Researcher: The target is the antirestriction protein ArdA from Bacillota, possibly a single domain of it: MPHGAGNEGTPLGNELSEIQAKWFHNISDFFDHKDEIRYYDVPDSASLAEYLVMEEHRFGELPPELSNHIDFISYGHELEQSDEYLFTTSGVFRYQ

The starting minibinder is: MSRSSQRIAKILAEIYDALEEALEKSDGLDEEAKKKLEEAREAIFRILRPFFREFLREQRRKQQ

Backbone model:
């Protein structure tokens, strides 16, 4: 973030800086690779985990006797440890 | 985002990055010159915000 103050607290003001700081050398590098970024409109890591499993079928279609017992909070914590995801107030971004 | 908008955003991003580099290497500049570079950098960043906002709008549309 150039200065990190003021209006940067708005939902869209900080995310560009956070994305650049995490994955890209500079702002032009972000614009070069923006089509490789995926966005998830979810509020937290557990919600991301549930979406990846249940909607994106990361592990395929699961029978209910398995999917009903998935600990999405625990899996969400694992996703937080990955450098692949950035959790922001506007949602979650993914870049590999 | 349109092709011309993508080109404009990329040019502005390159200007922003050049200003960042100039400021990083600015130990020899007087304070007025540094302040003008900082103001220019901030102005460019403000112009870039709508392009990022449009990127987010496009990303939300894809998820739907």

Modeller: Every structure and effect discussed here is predicted, and none rests on a binding measurement.

Researcher: The first round is D17L, in the binder's first helix. What does it do?

Modeller: It is expected to hurt badly. D17 rests against the target's N26 and I27 and hydrogen bonds to the backbone of I27 and S28. Leucine keeps only the N26 contact. It has no polar group to offer that backbone, which probably explains the loss, and new contacts elsewhere with the target's K34 and D32 do not compensate. The starting design stays as the reference, the best so far.

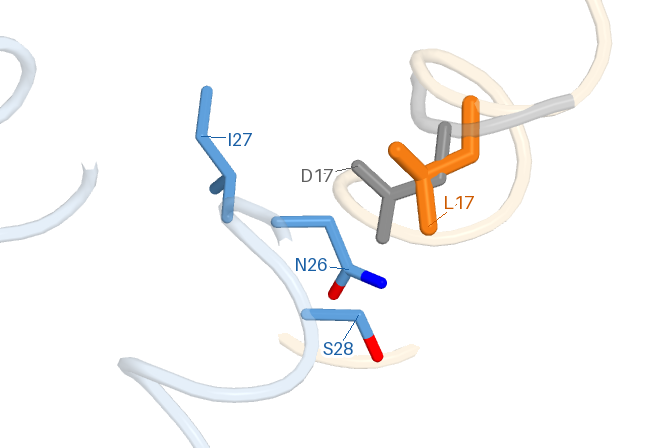
D17L near the target's N26, I27 and S28, with the old side chain in gray, the new one in orange and target residues in blue. Each close-up shows one of several predicted models, with close polar atoms joined by dashes; the discussion ignores those that don't recur across predictions.

Researcher: What about R49Q, in the second helix?

Modeller: That is expected to help, and it becomes the new reference. Arginine only grazes the target's N7 and G13, and glutamine only grazes G13 and L16, so the contacts do not explain the gain. A shorter, uncharged side chain may sit more easily beside L16, but that is a guess.

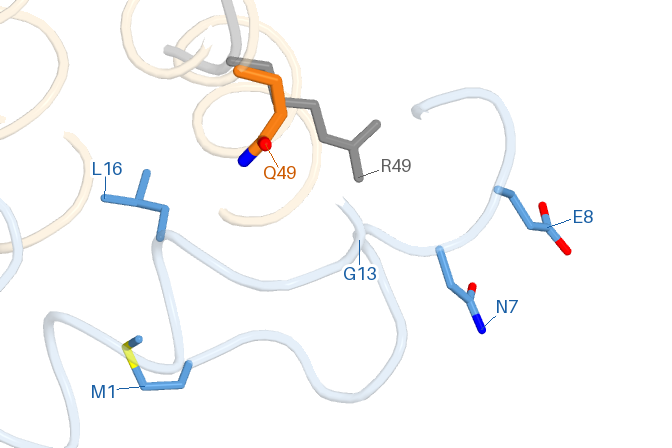
R49Q, shown with the target's M1, N7, E8, G13 and L16.

Researcher: With Q49 in place, how does F45W fare, a turn earlier on that helix?

Modeller: No real change is expected, so the reference keeps F45. Phenylalanine lies against the target's L16, and the larger tryptophan also reaches S17 and I27. Meanwhile the binder's L56 loses touch with the target's Y39. There appears to be room for a bigger ring, but no net reward for it.

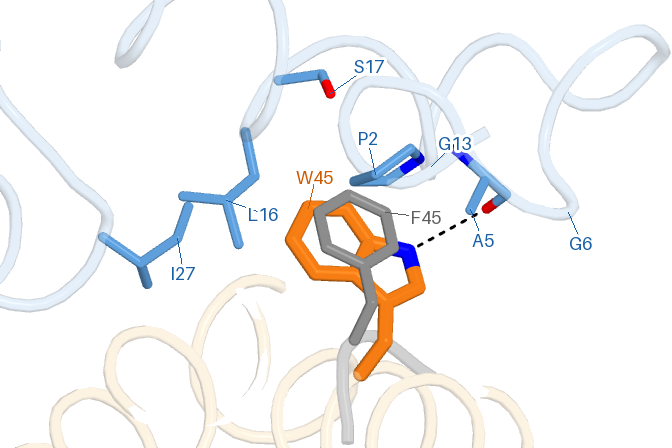
F45W among target residues including L16, S17 and I27.

Researcher: And Q59Y, toward the far end of the second helix?

Modeller: This mutation is expected to hurt, and it is dropped. Q59 leans on Y39, in a target strand. Tyrosine instead meets L16, K34, I37 and F93 and hydrogen bonds to the K34 backbone. That sounds attractive, but the binder shifts: its L48 and F51 leave the target's F31, and its F52 leaves E15. Despite some replacement contacts, fitting the ring in seems to cost more than it earns.

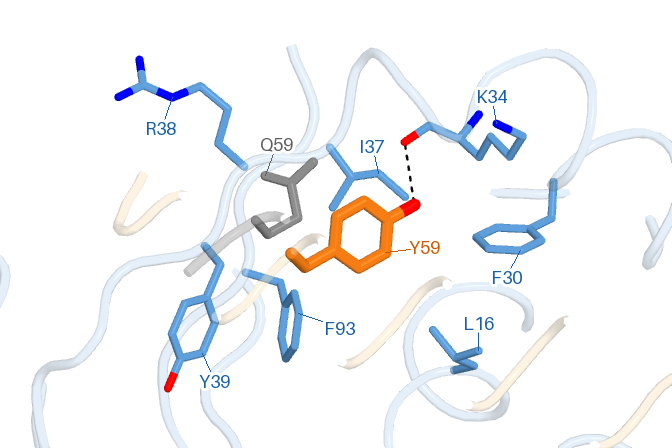
Q59Y with nearby target residues, including K34, I37, Y39 and F93.

Researcher: Does E20N, in the first helix, make a difference?

Modeller: It is expected to be neutral and is not kept. Neither glutamate nor asparagine makes a lasting contact with the target, so removing this charge probably leaves the interface much as it is.

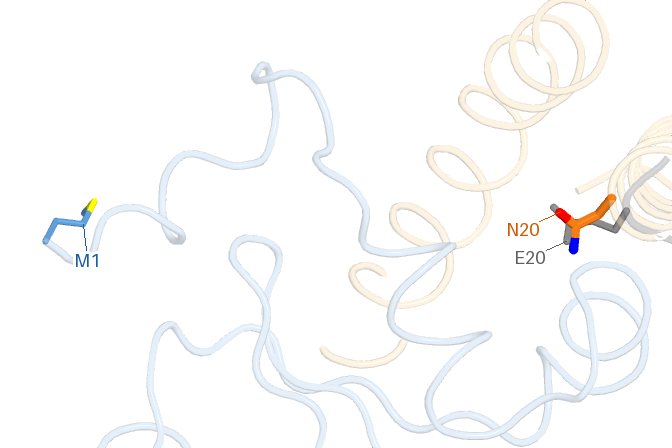
E20N, shown with the target's M1.

Researcher: What happens with F52V, in the second helix?

Modeller: Valine there is expected to hurt, so F52 stays. The phenylalanine ring nestles among the target's E15, L16, I19 and F30, a largely hydrophobic patch formed by helices. Valine reaches only L16. It is nonpolar too, but apparently too short to fill the space.

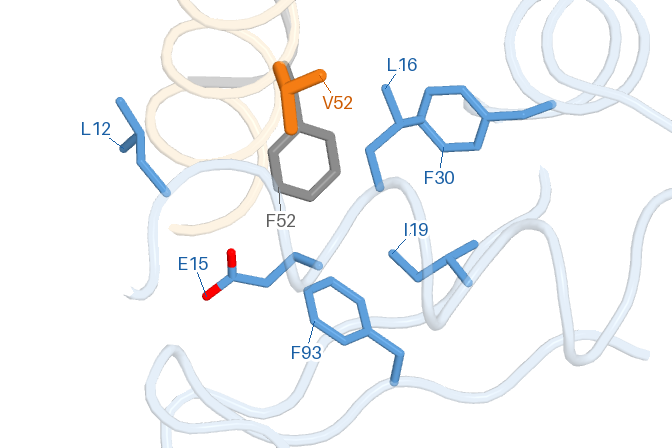
F52V beside target residues including E15, L16, I19 and F30.

Researcher: How about Q6N, near the start of the binder?

Modeller: The prediction is essentially unchanged, and so is the reference. Both amides merely brush the target's K34. With so marginal a contact, shortening the side chain by a carbon seems to matter little.

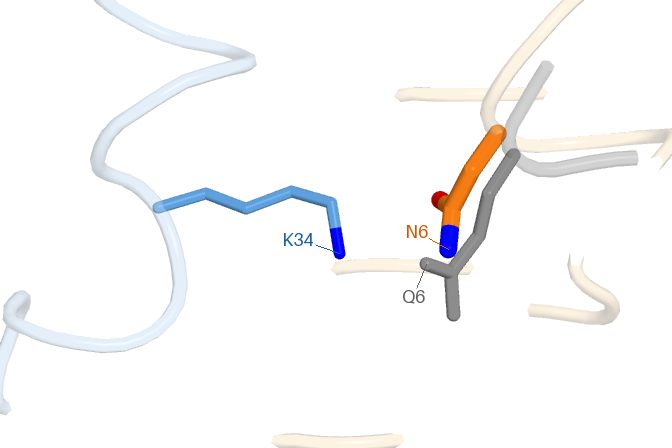
Q6N next to the target's K34.

Researcher: The next round is A13V, in the first helix. What comes of it?

Modeller: It is expected to hurt a great deal, and alanine is retained. A13 sits against the target's I27, S28 and F31. Valine touches the same residues, but the binder moves. Its K10 trades the target's S28 for F31, while its L48 and F51 come away from F31. The likely reading is that the surfaces fit so closely here that a branched side chain acts as a wedge.

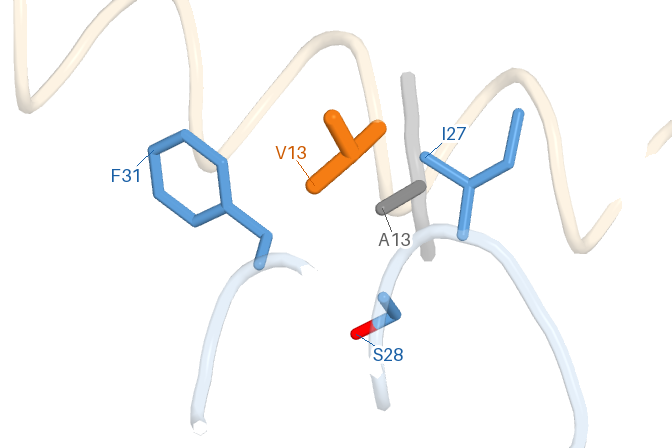
A13V facing the target's I27, S28 and F31.

Researcher: Back at position 52, what does F52H do?

Modeller: Histidine is expected to hurt severely, so the reference again keeps F52. It hydrogen bonds to the target's E15 and still touches L16, but loses I19 and F30. The binder's F51 and F55 also let go of the target's F31 and F30, respectively, and a new salt bridge from the binder's R60 to the target's D41 does not rescue it. Together with valine, this suggests the site needs both bulk and a nonpolar surface.

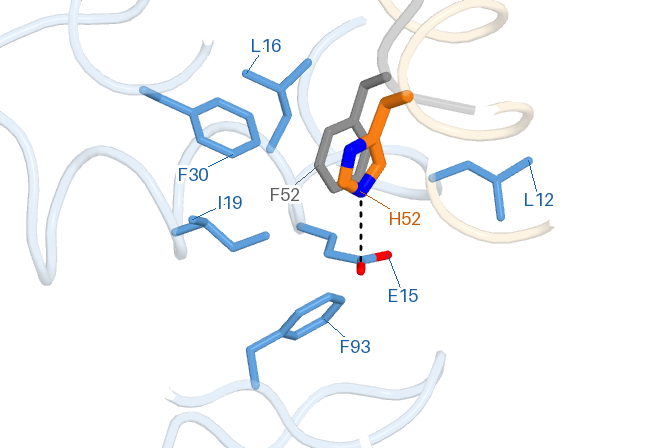
F52H with surrounding target residues, including E15, L16, I19 and F30.

Researcher: And A9F, in the first helix?

Modeller: That is expected to hurt and is not carried forward. A9 touches the target's F31, and phenylalanine adds F30. However, the binder's A13 loses S28 and F31, and its K10 moves from S28 to F31. The ring probably props the helix away from the surface that the alanines let it approach.

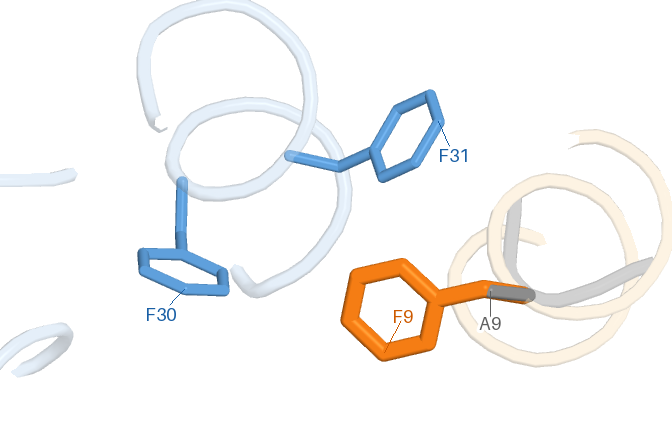
A9F beside the target's F30 and F31.

Researcher: What is the outlook for F55L, in the second helix?

Modeller: Leucine is expected to hurt, so the reference stands. F55 covers the target's F30, K34 and I37, whereas leucine no longer reaches I37. The binder's F51 also loses the target's F31. Gains elsewhere, including the salt bridge from its R60 to the target's D41, fall short. A broad ring seems to cover this patch better than a smaller aliphatic side chain.

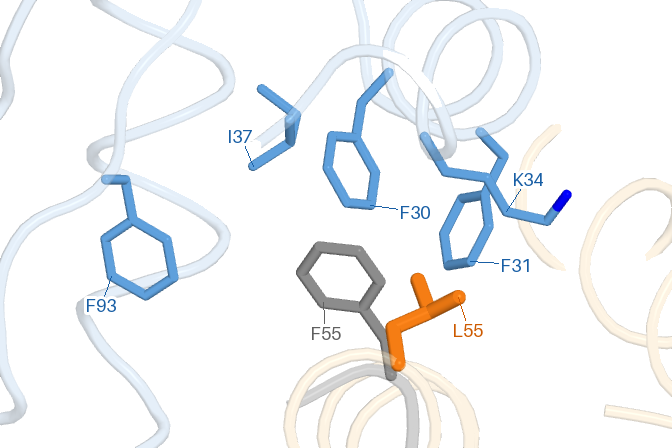
F55L with the target's F30, F31, K34, I37 and F93.

Researcher: What of E42V, earlier in that helix?

Modeller: It is expected neither to help nor to hurt, and E42 remains. Glutamate has no stable partner on the target, and valine only skims the target's E8. A hydrophobic side chain presumably earns little with almost nothing to bury itself against.

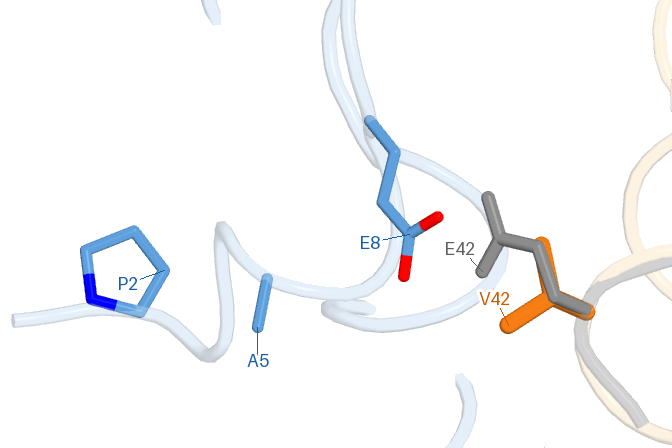
E42V near the target's P2, A5 and E8.

Researcher: How does F55E turn out?

Modeller: It is expected to hurt heavily and is discarded. Glutamate gives up the ring's contacts with the target's F30, K34 and I37, and puts its negative charge close to the target's D35. The binder's F51 loses F31 as well. Lost packing combined with repulsion would explain why it fares worse than leucine. The nearby lysine might look like a partner for an acid, but no salt bridge to it appears.

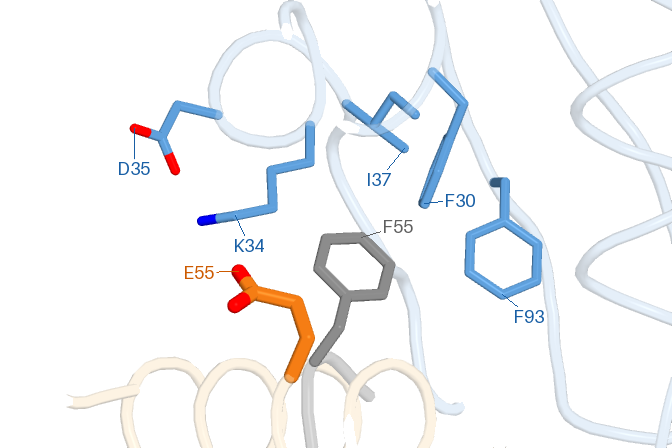
F55E, shown with the target's F30, K34, D35, I37 and F93.

Researcher: And E14Q, in the first helix?

Modeller: Little change is expected, so it is not adopted. E14 just brushes the target's S28, while Q14 shows a hydrogen bond to it involving backbone. A bond at the rim of an interface competes with water, which may be why this one brings no clear benefit.

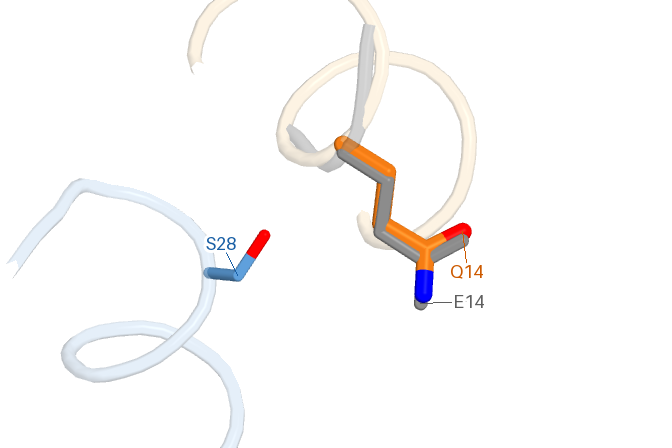
E14Q next to the target's S28.

Researcher: What does R53Y do in the second helix?

Modeller: This is expected to make no appreciable difference, and R53 stays. Arginine and tyrosine both lie against the target's L12. The ring can apparently stand in for arginine's hydrocarbon stem without improving on it.

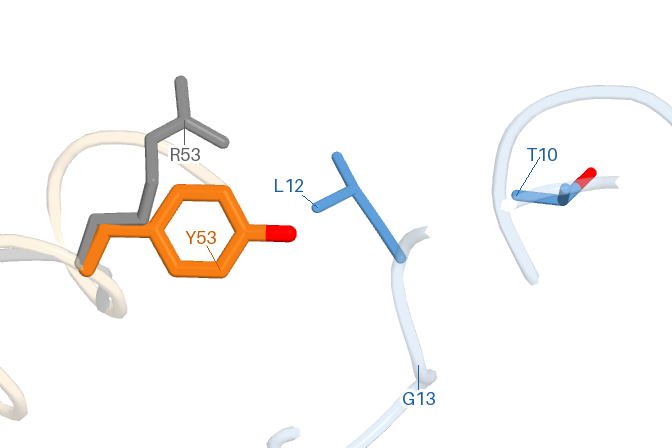
R53Y near the target's T10, L12 and G13.

Researcher: And F55W?

Modeller: Tryptophan is expected to help, and it joins Q49 in the reference. It keeps phenylalanine's contacts with the target's F30, K34 and I37 and extends to F93, in a strand. Farther along, the binder's Q63 picks up the target's Y51. The series suggests that this site rewards nonpolar coverage: glutamate does worst, leucine falls short of phenylalanine, and the broadest ring does best.

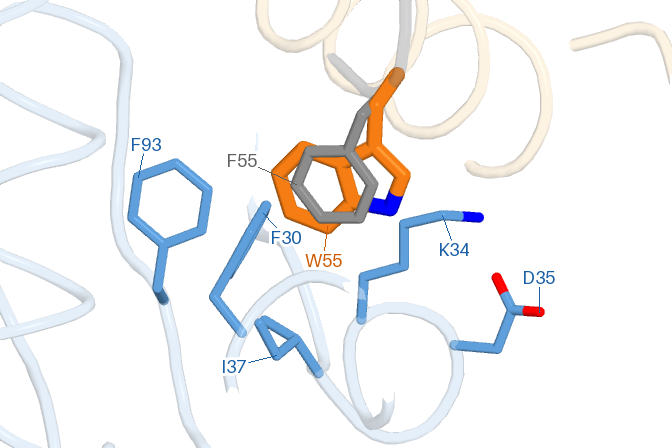
F55W with the target's F30, K34, D35, I37 and F93.

Researcher: Which design is best overall?

Modeller: The one carrying R49Q+F55W. It is expected to do far better than the start, and its interface is predicted with confidence. Its sequence is: MSRSSQRIAKILAEIYDALEEALEKSDGLDEEAKKKLEEAREAIFRILQPFFREWLREQRRKQQ

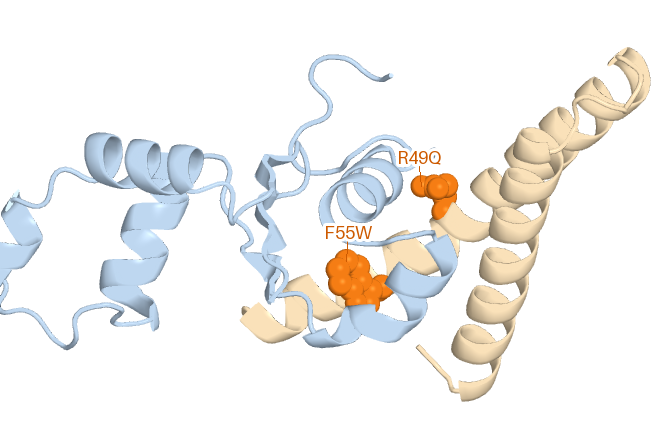
The whole final complex, with the target in pale blue, the binder in pale orange and the side chains that differ from the start as orange spheres.

Researcher: So what does this target want from a binder?

Modeller: On the binder's first helix, the predictions favor a close fit against the target's I27, S28 and F31. That means small side chains at 9 and 13, and an aspartate at 17 to hydrogen bond with the target's backbone. The binder's K10 also pairs with the target's D32, though no round tests that.

On the second helix, they favor large aromatics: phenylalanine at 52 against the target's L16, I19 and F30, and tryptophan at 55 across F30, K34, I37 and F93. Either of those rings serves at 45. Glutamine is preferred to arginine at 49, for unclear reasons, and to tyrosine at 59. The binder's L48, L56, R60 and Q63 extend the interface over the target's F31 and its Y39 to D41 stretch, but their importance is untested. Positions 6, 14, 20, 42 and 53 tolerate the substitutions tried, without gain.

The predictions argue against bulk at 9 or 13, a hydrophobic replacement at 17, a small or polar residue at 52, and a smaller or acidic one at 55, beside the target's D35. They favor a larger side chain where it adds coverage while leaving the existing fit intact.